The target is a bacterial enzyme resembling RimI, the acetylase of ribosomal protein S18. Its binding site spans a set of strands carrying Arg70, Leu77, Phe114 and Val139, loop residues including Asp32, Phe34, Ile35 and Arg80, and a helical stretch from Ala43 to Ser51.

Target sequence: MIQITRAEPADAGEILTVQRAAYVTEAQLYGDAFIAPLVESEAQLRAAIESALVLKALDGTRVVGAVRGRTQDRTLLVGRLVVAPDMQRRGIGTALMTRLEAEAPPEVEAFALFTGHQSEGNLRLYRRLGYRETHRERVHDHLTLVHLRKERTPAPR

The binder was a 65-residue minibinder that initially could not be placed reliably on the target.

Starting sequence: EALSKEEARLIARALARQFGLSSESVEPLAEAIRQYVRRHGLDNLWDPDLLRIARQQKAIEERRR

Computed backbone of the complex, before any changes:
Amino acid sequence: MIQITRAEPADAGEILTVQRAAYVTEAQLYGDAFIAPLVESEAQLRAAIESALVLKALDGTRVVGAVRGRTQDRTLLVGRLVVAPDMQRRGIGTALMTRLEAEAPPEVEAFALFTGHQSEGNLRLYRRLGYRETHRERVHDHLTLVHLRKERTPAPR
Amino acid sequence: EALSKEEARLIARALARQFGLSSESVEPLAEAIRQYVRRHGLDNLWDPDLLRIARQQKAIEERRR
């Protein structure tokens, strides 16, 4: 049974290990570029846990995924969605995203994120969750960022 | 919440490679990252902020050419 809960500062090292493992594929897709998630320090990740909405996915006591969101204006900026390579294709990414959207502060009216244009698994996941592409941003000959957005359903009350 | 010069350079090299910036942009990028962290905290330095910082450096390079 996979449980989704808020990350605590003590989780930073384990989340970073999953993050680095998950992003190796992204680095390979985009040529010789280092991707910032591969170089993030434990101190940076701990700081994010202390100040942003960071969720972890647990299989028993093992961290097998994470995601984070930061509110900017009325939009939750979503990033760093990771699932351990050996636990992929089991709905963990969906569970993380669904819970993050539900836990977003009440003032949030929309969710926004970006991913690489060749990150097909991520793109399928986001589209299935109702995100729609807003624009593309060519970054480099081998990397185009696909920006996606989803409007939040307002509560009736 | 300080970011060391070495940590900032590592991030800056990754950004420069990712965004196709010249190697001469690495030190200005590293300094921009360190200044950003001093003003906004280490907790605010991740993908949206890195993208913004890299775009700013790319605009600077384009003006100098």

All structures and effects on binding described here were computed rather than measured, so they are at best informed guesses.

## Round 1: Asp43His

Asp43His, in a binder loop, left predicted binding about the same and was not kept. Exchanging the acid for a mostly neutral ring still gave no dependable placement on the target.

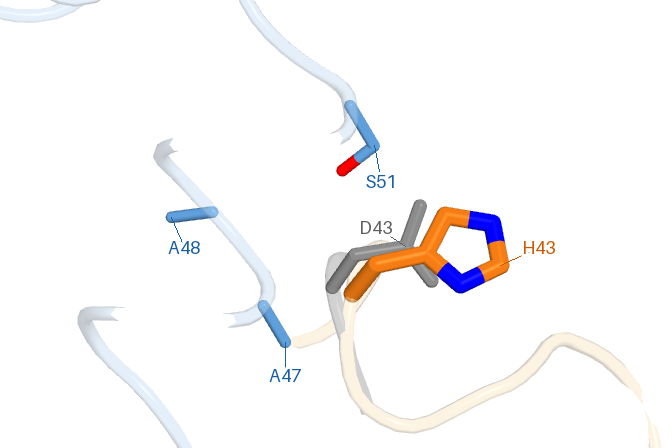
Asp43His near target Ala47, Ala48 and Ser51, with the old side chain gray, the new one orange and target residues blue. In every panel, a dashed line is a polar contact in that particular model; the text follows the consensus of the predictions, so the two can differ.

## Round 2: Phe19Tyr

With Phe19Tyr in helix 1, the modelled interaction probably got weaker, and the starting design stayed. The mutation added a hydroxyl to the ring, but neither version docked clearly enough to explain the result.

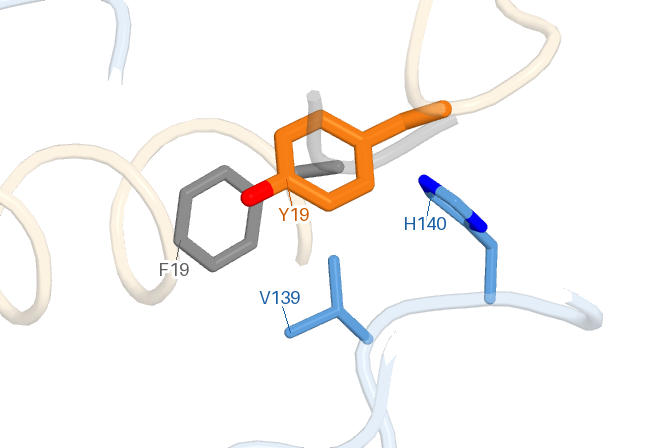
Phe19Tyr beside target Val139 and His140.

## Round 3: Lys58Arg

Lys58Arg, in helix 3, underperformed the starting design in silico and was dropped. It preserved the positive charge in a broader group, and with both placements uncertain, no contact could be blamed.

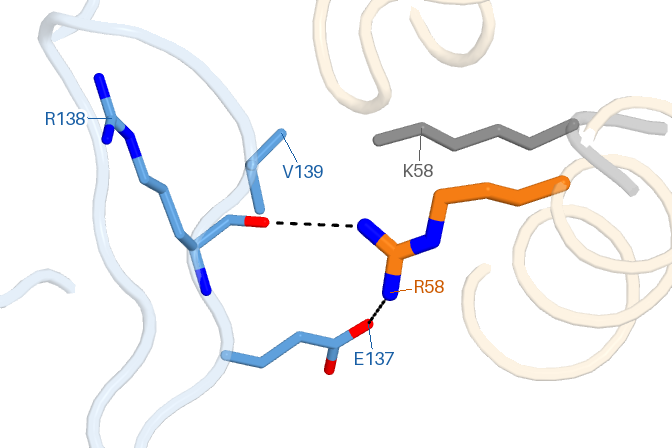
Lys58Arg with target Glu137, Arg138 and Val139.

## Round 4: Asp43Arg, Trp46Asp, Arg52Tyr

The variant combining Asp43Arg and Trp46Asp in the loop with Arg52Tyr in helix 3 was predicted to bind worse and was discarded. Charges and aromatic rings were redistributed without yielding a trustworthy complex, and the individual effects could not be separated.

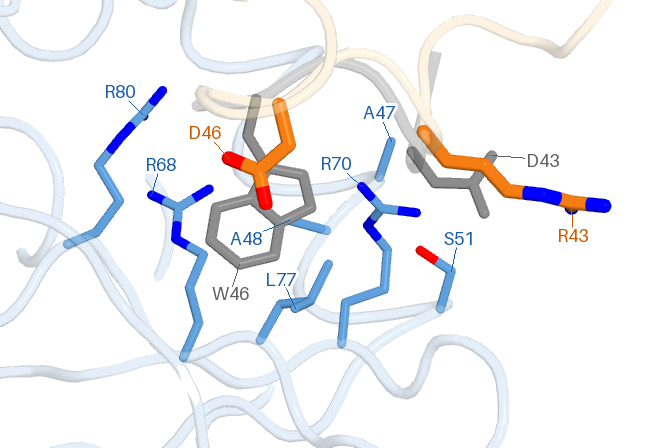
Trp46Asp and Asp43Arg among target residues including Ser51, Arg68, Arg70 and Arg80.

## Round 5: Arg17His, Gln18Leu, Pro48Glu

Arg17His and Gln18Leu in helix 1, together with Pro48Glu in helix 3, roughly matched the starting design in silico. Contacts could now be assigned: binder Leu18 rested against target Ala33, Val139 and Leu143, binder Glu48 lay on target Leu77 and Phe114, and binder His17 grazed target His140. They brought no overall gain, and the mutations were not retained.

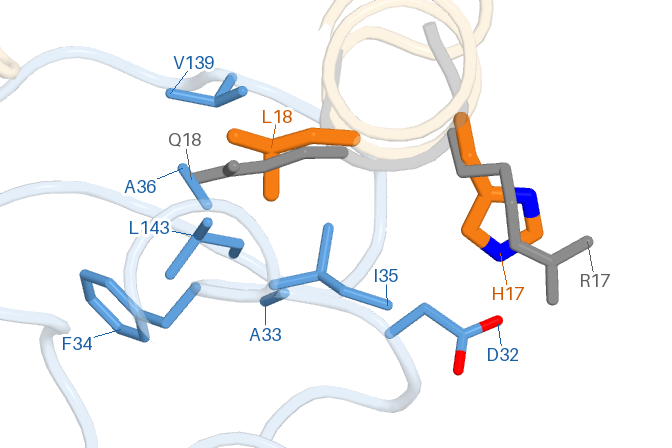
Gln18Leu and Arg17His near target Asp32 through Ala36, Val139 and Leu143.

## Round 6: Leu45Arg

The loop mutation Leu45Arg weakened the modelled interaction and was set aside. A hydrophobic side chain became a charged one, but the binder's position remained too uncertain to say why that hurt.

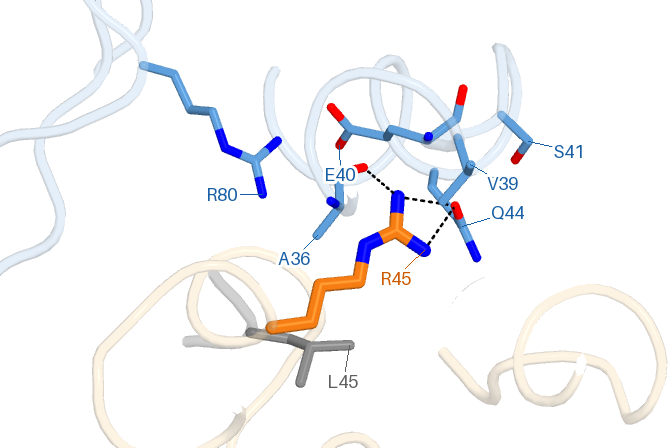
Leu45Arg near target Glu40, Gln44 and Arg80, with the old binder overlaid on the new pose.

## Round 7: Asp43Gly

With Asp43Gly in the loop, the binder was predicted to bind far better, making this the best design so far. It now settled into a defined position, with the Gly43 backbone hydrogen-bonded to target Ser51. Glycine allows backbone shapes that other residues disfavor, which may have let the loop fit the site. That would be consistent with neither histidine nor, in a combination, arginine having helped here.

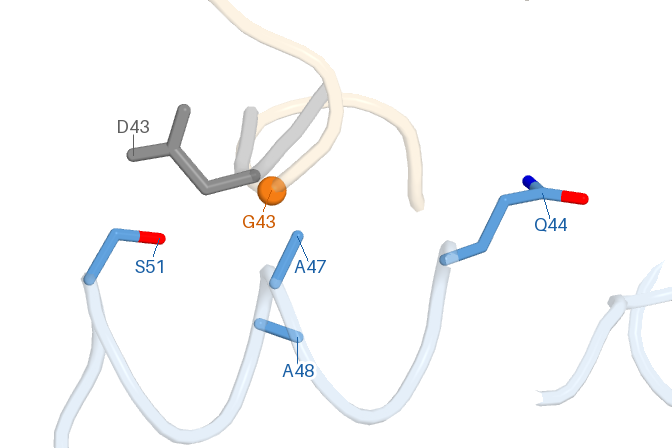
Asp43Gly beside target Gln44, Ala47, Ala48 and Ser51.

## Round 8: Trp46Asp

Adding the loop mutation Trp46Asp to the Gly43 design made the modelled interaction far weaker, so tryptophan stayed. Its broad ring had lain against target Arg68, Gly69, Arg70, Gly79 and Arg80. Aspartate instead formed a salt bridge with target Arg80 and touched target Phe114, while the binder shifted and its helix 1 contacts rearranged. An ion pair apparently could not replace a ring covering a surface of glycines and arginines.

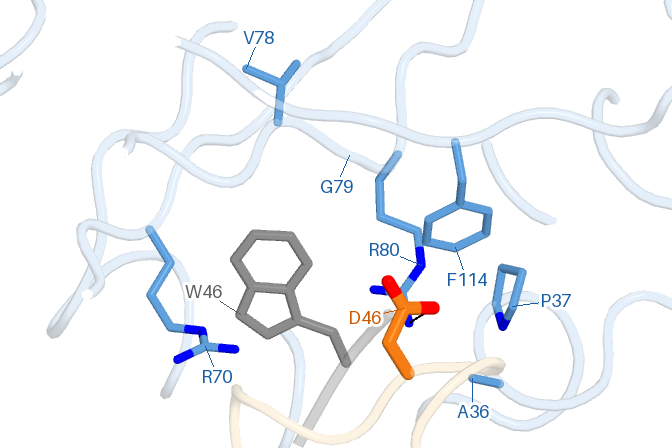
Trp46Asp with target residues including Arg70, Gly79, Arg80 and Phe114.

## Round 9: Arg13Phe, Gln18Thr, Phe19Tyr

Together, the helix 1 mutations Arg13Phe, Gln18Thr and Phe19Tyr outperformed the Gly43 design in silico, and all were carried forward. Binder Arg13 had lacked a consistent partner, whereas Phe13 met the aromatic target Phe34. Binder Gln18 had leaned on target Ile35, but the shorter Thr18 only brushed it and nearby residues. Binder Tyr19 kept the contact with target Val139 and lost the one with Leu145.

Elsewhere, binder Asn44 settled against target Arg70, and binder Gly43 lost its hydrogen bond to target Ser51. The new aromatic pairing is a plausible source of the gain, although Arg13Phe was never tested alone.

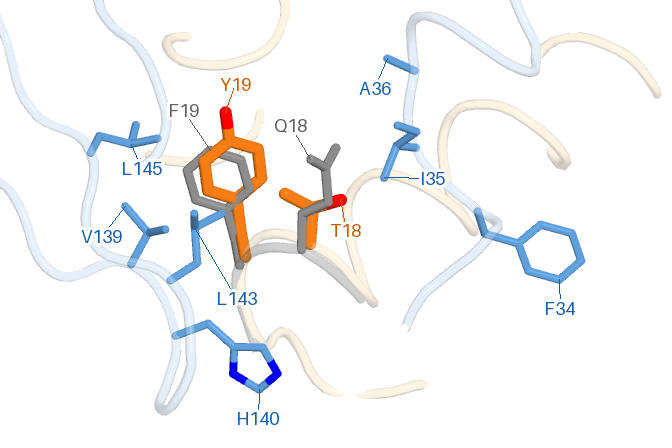
Gln18Thr and Phe19Tyr near target residues including Ile35, Val139 and Leu145.

## Round 10: Trp46Asp

Trp46Asp, repeated in the updated design, gave worse predicted binding and was rejected. The ring's extensive packing shrank to a glancing contact with target Arg70, and binder Leu42 and Asn44 let go of target Ala43 and Arg70, respectively. New contacts with target His140 and Phe114 did not compensate, suggesting that Trp46 helped seat the surrounding loop.

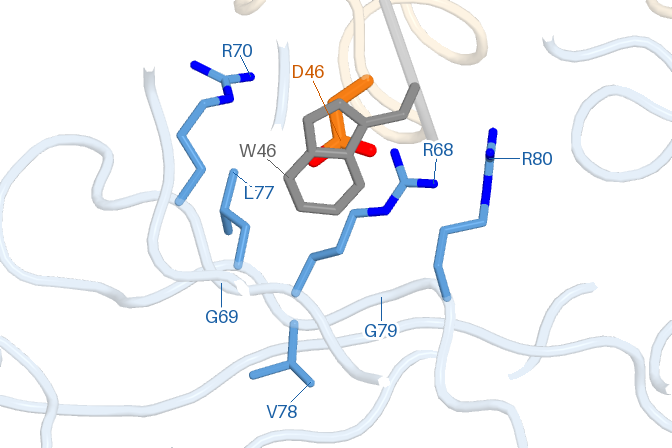
Trp46Asp beside target Arg68 through Arg70 and Leu77 through Arg80.

## Round 11: Glu1Asp

Glu1Asp, at the binder's N terminus, made little difference in silico and was not adopted. Glutamate had only skimmed target Ala43 and Arg46, and the shorter aspartate had no regular partner, so there was probably little to lose. A hydrogen bond also appeared between binder Arg52 and target Gln72.

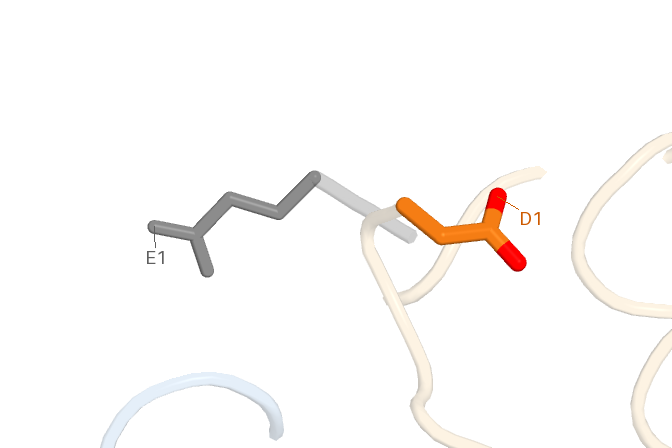
Glu1Asp, with the old binder overlaid on the new pose and no target residue close enough to draw.

## Round 12: Leu45Glu, Asp49Pro, Leu50Met

After Leu45Glu in the loop and Asp49Pro and Leu50Met in helix 3, the modelled interaction got far weaker. The variant could no longer be placed reliably and was dropped. The binder's leucines had made only marginal contacts, but its Asp49 had formed a salt bridge with target Arg70. Losing that bridge or putting proline in the helix could have been responsible, though the combination left the cause open.

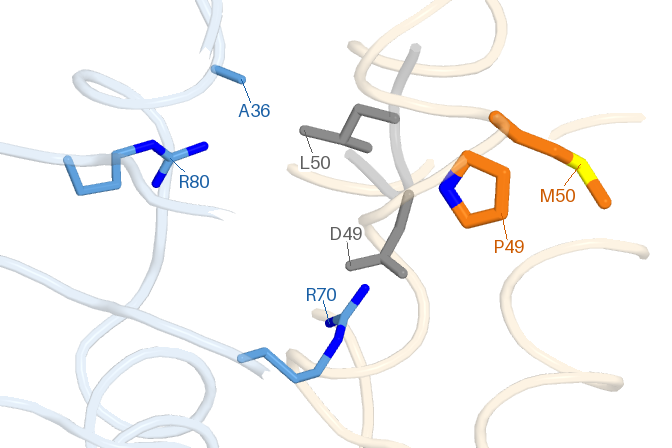
Leu50Met and Asp49Pro overlaid on the earlier pose, near target Ala36, Arg70 and Arg80.

## Round 13: Arg17Trp

Arg17Trp, in helix 1, underperformed the best design so far by a wide margin in silico and was not kept. Binder Arg17 had lain against target Asp32 and Phe34, forming a salt bridge with the aspartate. Tryptophan offers a large surface but no positive charge, which may be why the binder lost its defined position.

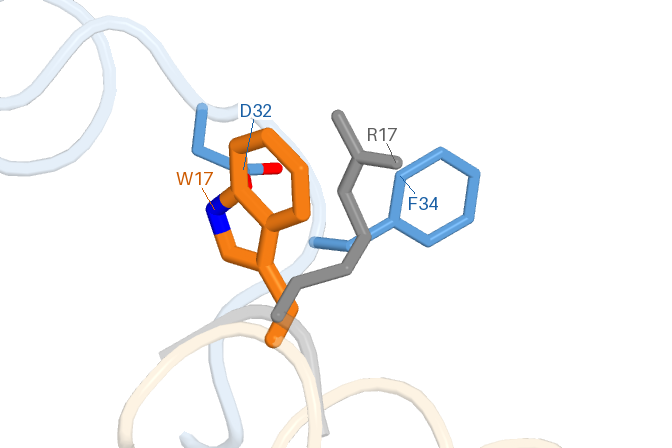
Arg17Trp overlaid on the earlier pose, beside target Asp32 and Phe34.

## Round 14: Arg17Trp, Leu51Phe, Arg55Asn

A variant joining Arg17Trp with Leu51Phe and Arg55Asn in helix 3 was predicted to bind far worse and was discarded. It had no dependable placement and lacked the arginines that had paired with target Asp32 and Glu137. Binder Leu51 had fitted against target Phe114 and Leu145. Since Arg17Trp alone had caused a large loss, little could be learned about the other mutations.

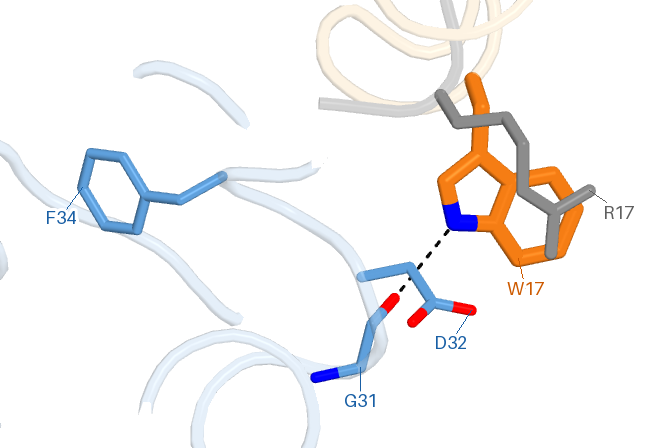
Arg17Trp near target Gly31, Asp32 and Phe34.

## Round 15: Asn44Asp

Predicted binding became far worse with the loop mutation Asn44Asp, so asparagine remained. It had rested on target Arg70 and hydrogen-bonded to it. An acid might seem a natural partner for arginine, yet the variant had no clear binding mode, a result the earlier contacts do not explain.

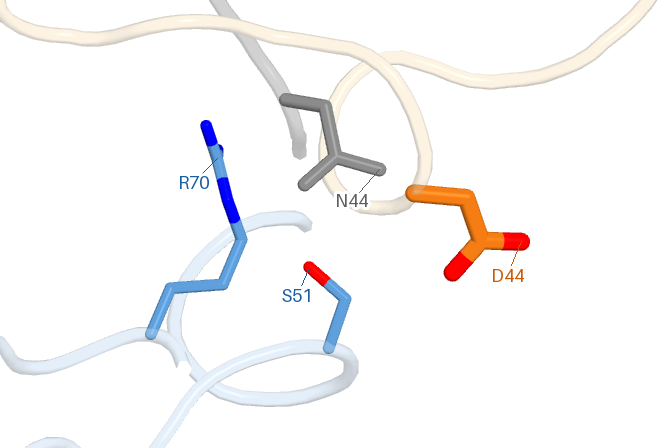
Asn44Asp overlaid on the earlier pose, with target Ser51 and Arg70.

## Round 16: Asp49Arg

Asp49Arg, in helix 3, greatly weakened the modelled interaction and was rejected. The salt bridge to target Arg70 was gone, as was any reliable placement. Like charges may have repelled, and together with round 12, the result suggests that the acid itself mattered.

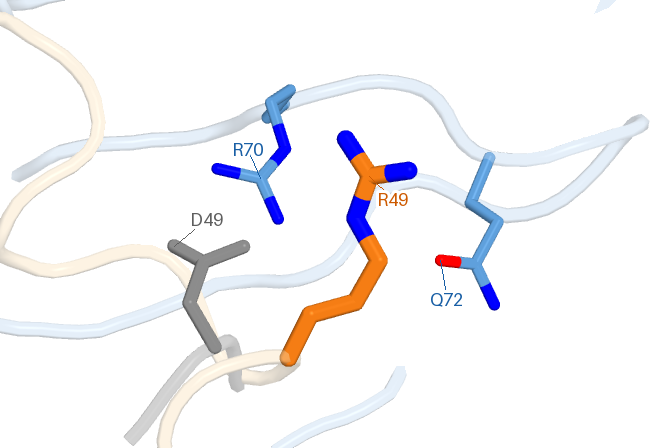
Asp49Arg overlaid on the earlier pose, near target Arg70 and Gln72.

## Round 17: Pro48Phe

Pro48Phe, at the start of helix 3, strengthened the modelled interaction and joined the best design so far. Proline had packed against target Leu77 alone, while phenylalanine also reached Ala112, Leu113 and Phe114. The larger ring probably covered this hydrophobic strand surface more fully. Next to it, binder Asp47 gained a hydrogen bond to the backbone of target Arg80.

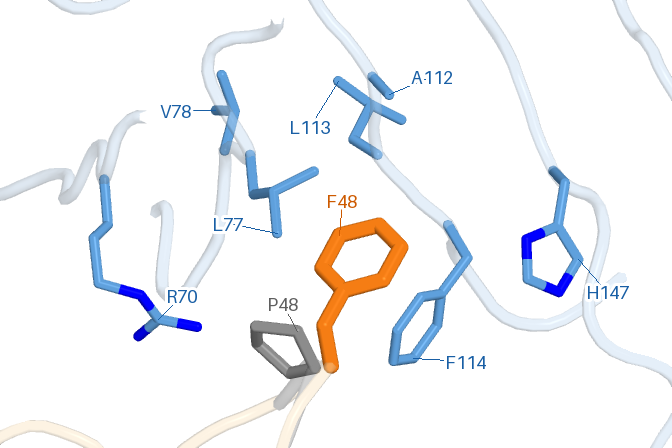
Pro48Phe among target residues including Leu77, Ala112, Leu113 and Phe114.

## Round 18: Ala14Ser

With Ala14Ser in helix 1, predicted binding was essentially unchanged, and alanine was retained. Its methyl group had sat against target Phe34 and Ile35, whereas serine hydrogen-bonded to the target backbone at Phe34 and Ala36. Those bonds may only have repaid the cost of removing water from the hydroxyl.

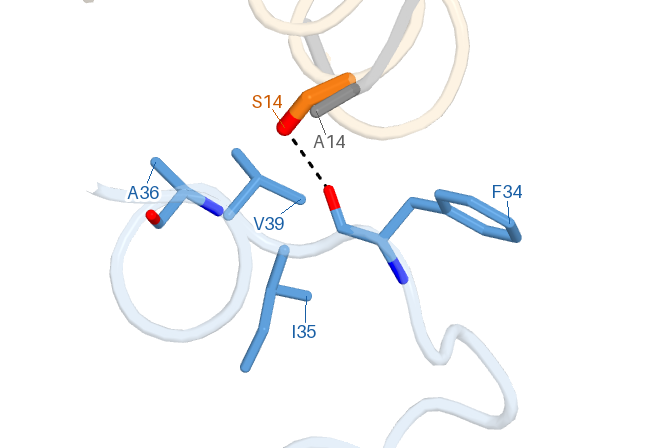
Ala14Ser beside target Phe34, Ile35, Ala36 and Val39.

## The final design and what the target favors

The best design overall came from round 17 and carried Arg13Phe, Gln18Thr, Phe19Tyr, Asp43Gly and Pro48Phe. It had a confidently modelled interface and was predicted to bind far better than the starting design.

Final sequence: EALSKEEARLIAFALARTYGLSSESVEPLAEAIRQYVRRHGLGNLWDFDLLRIARQQKAIEERRR

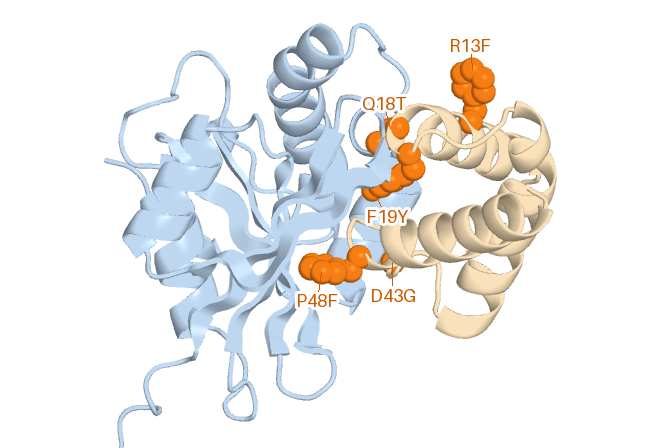
The final complex, with the target pale blue, the binder pale orange and side chains that differ from the start as orange spheres.

The predictions favor glycine at binder position 43, tryptophan at 46 over the target's arginine and glycine patch, and phenylalanine at 48 on the hydrophobic strands, alongside binder Leu51. In helix 1, the preferred design placed nonpolar side chains at 10, 13 and 14 around target Phe34, although serine was tolerated at 14, and an aromatic ring at 19 against target Val139.

Around this packing, the predictions favor matched polar partners: binder Arg17 for target Asp32, and binder Asp49 and neutral Asn44 for target Arg70. Binder Asp47 and Arg55 also paired with target Arg80 and Glu137, respectively, though neither was tested alone. The changes to avoid, judging by the models, are aspartate at binder position 44 or 46, tryptophan at 17 and a reversed charge at 49.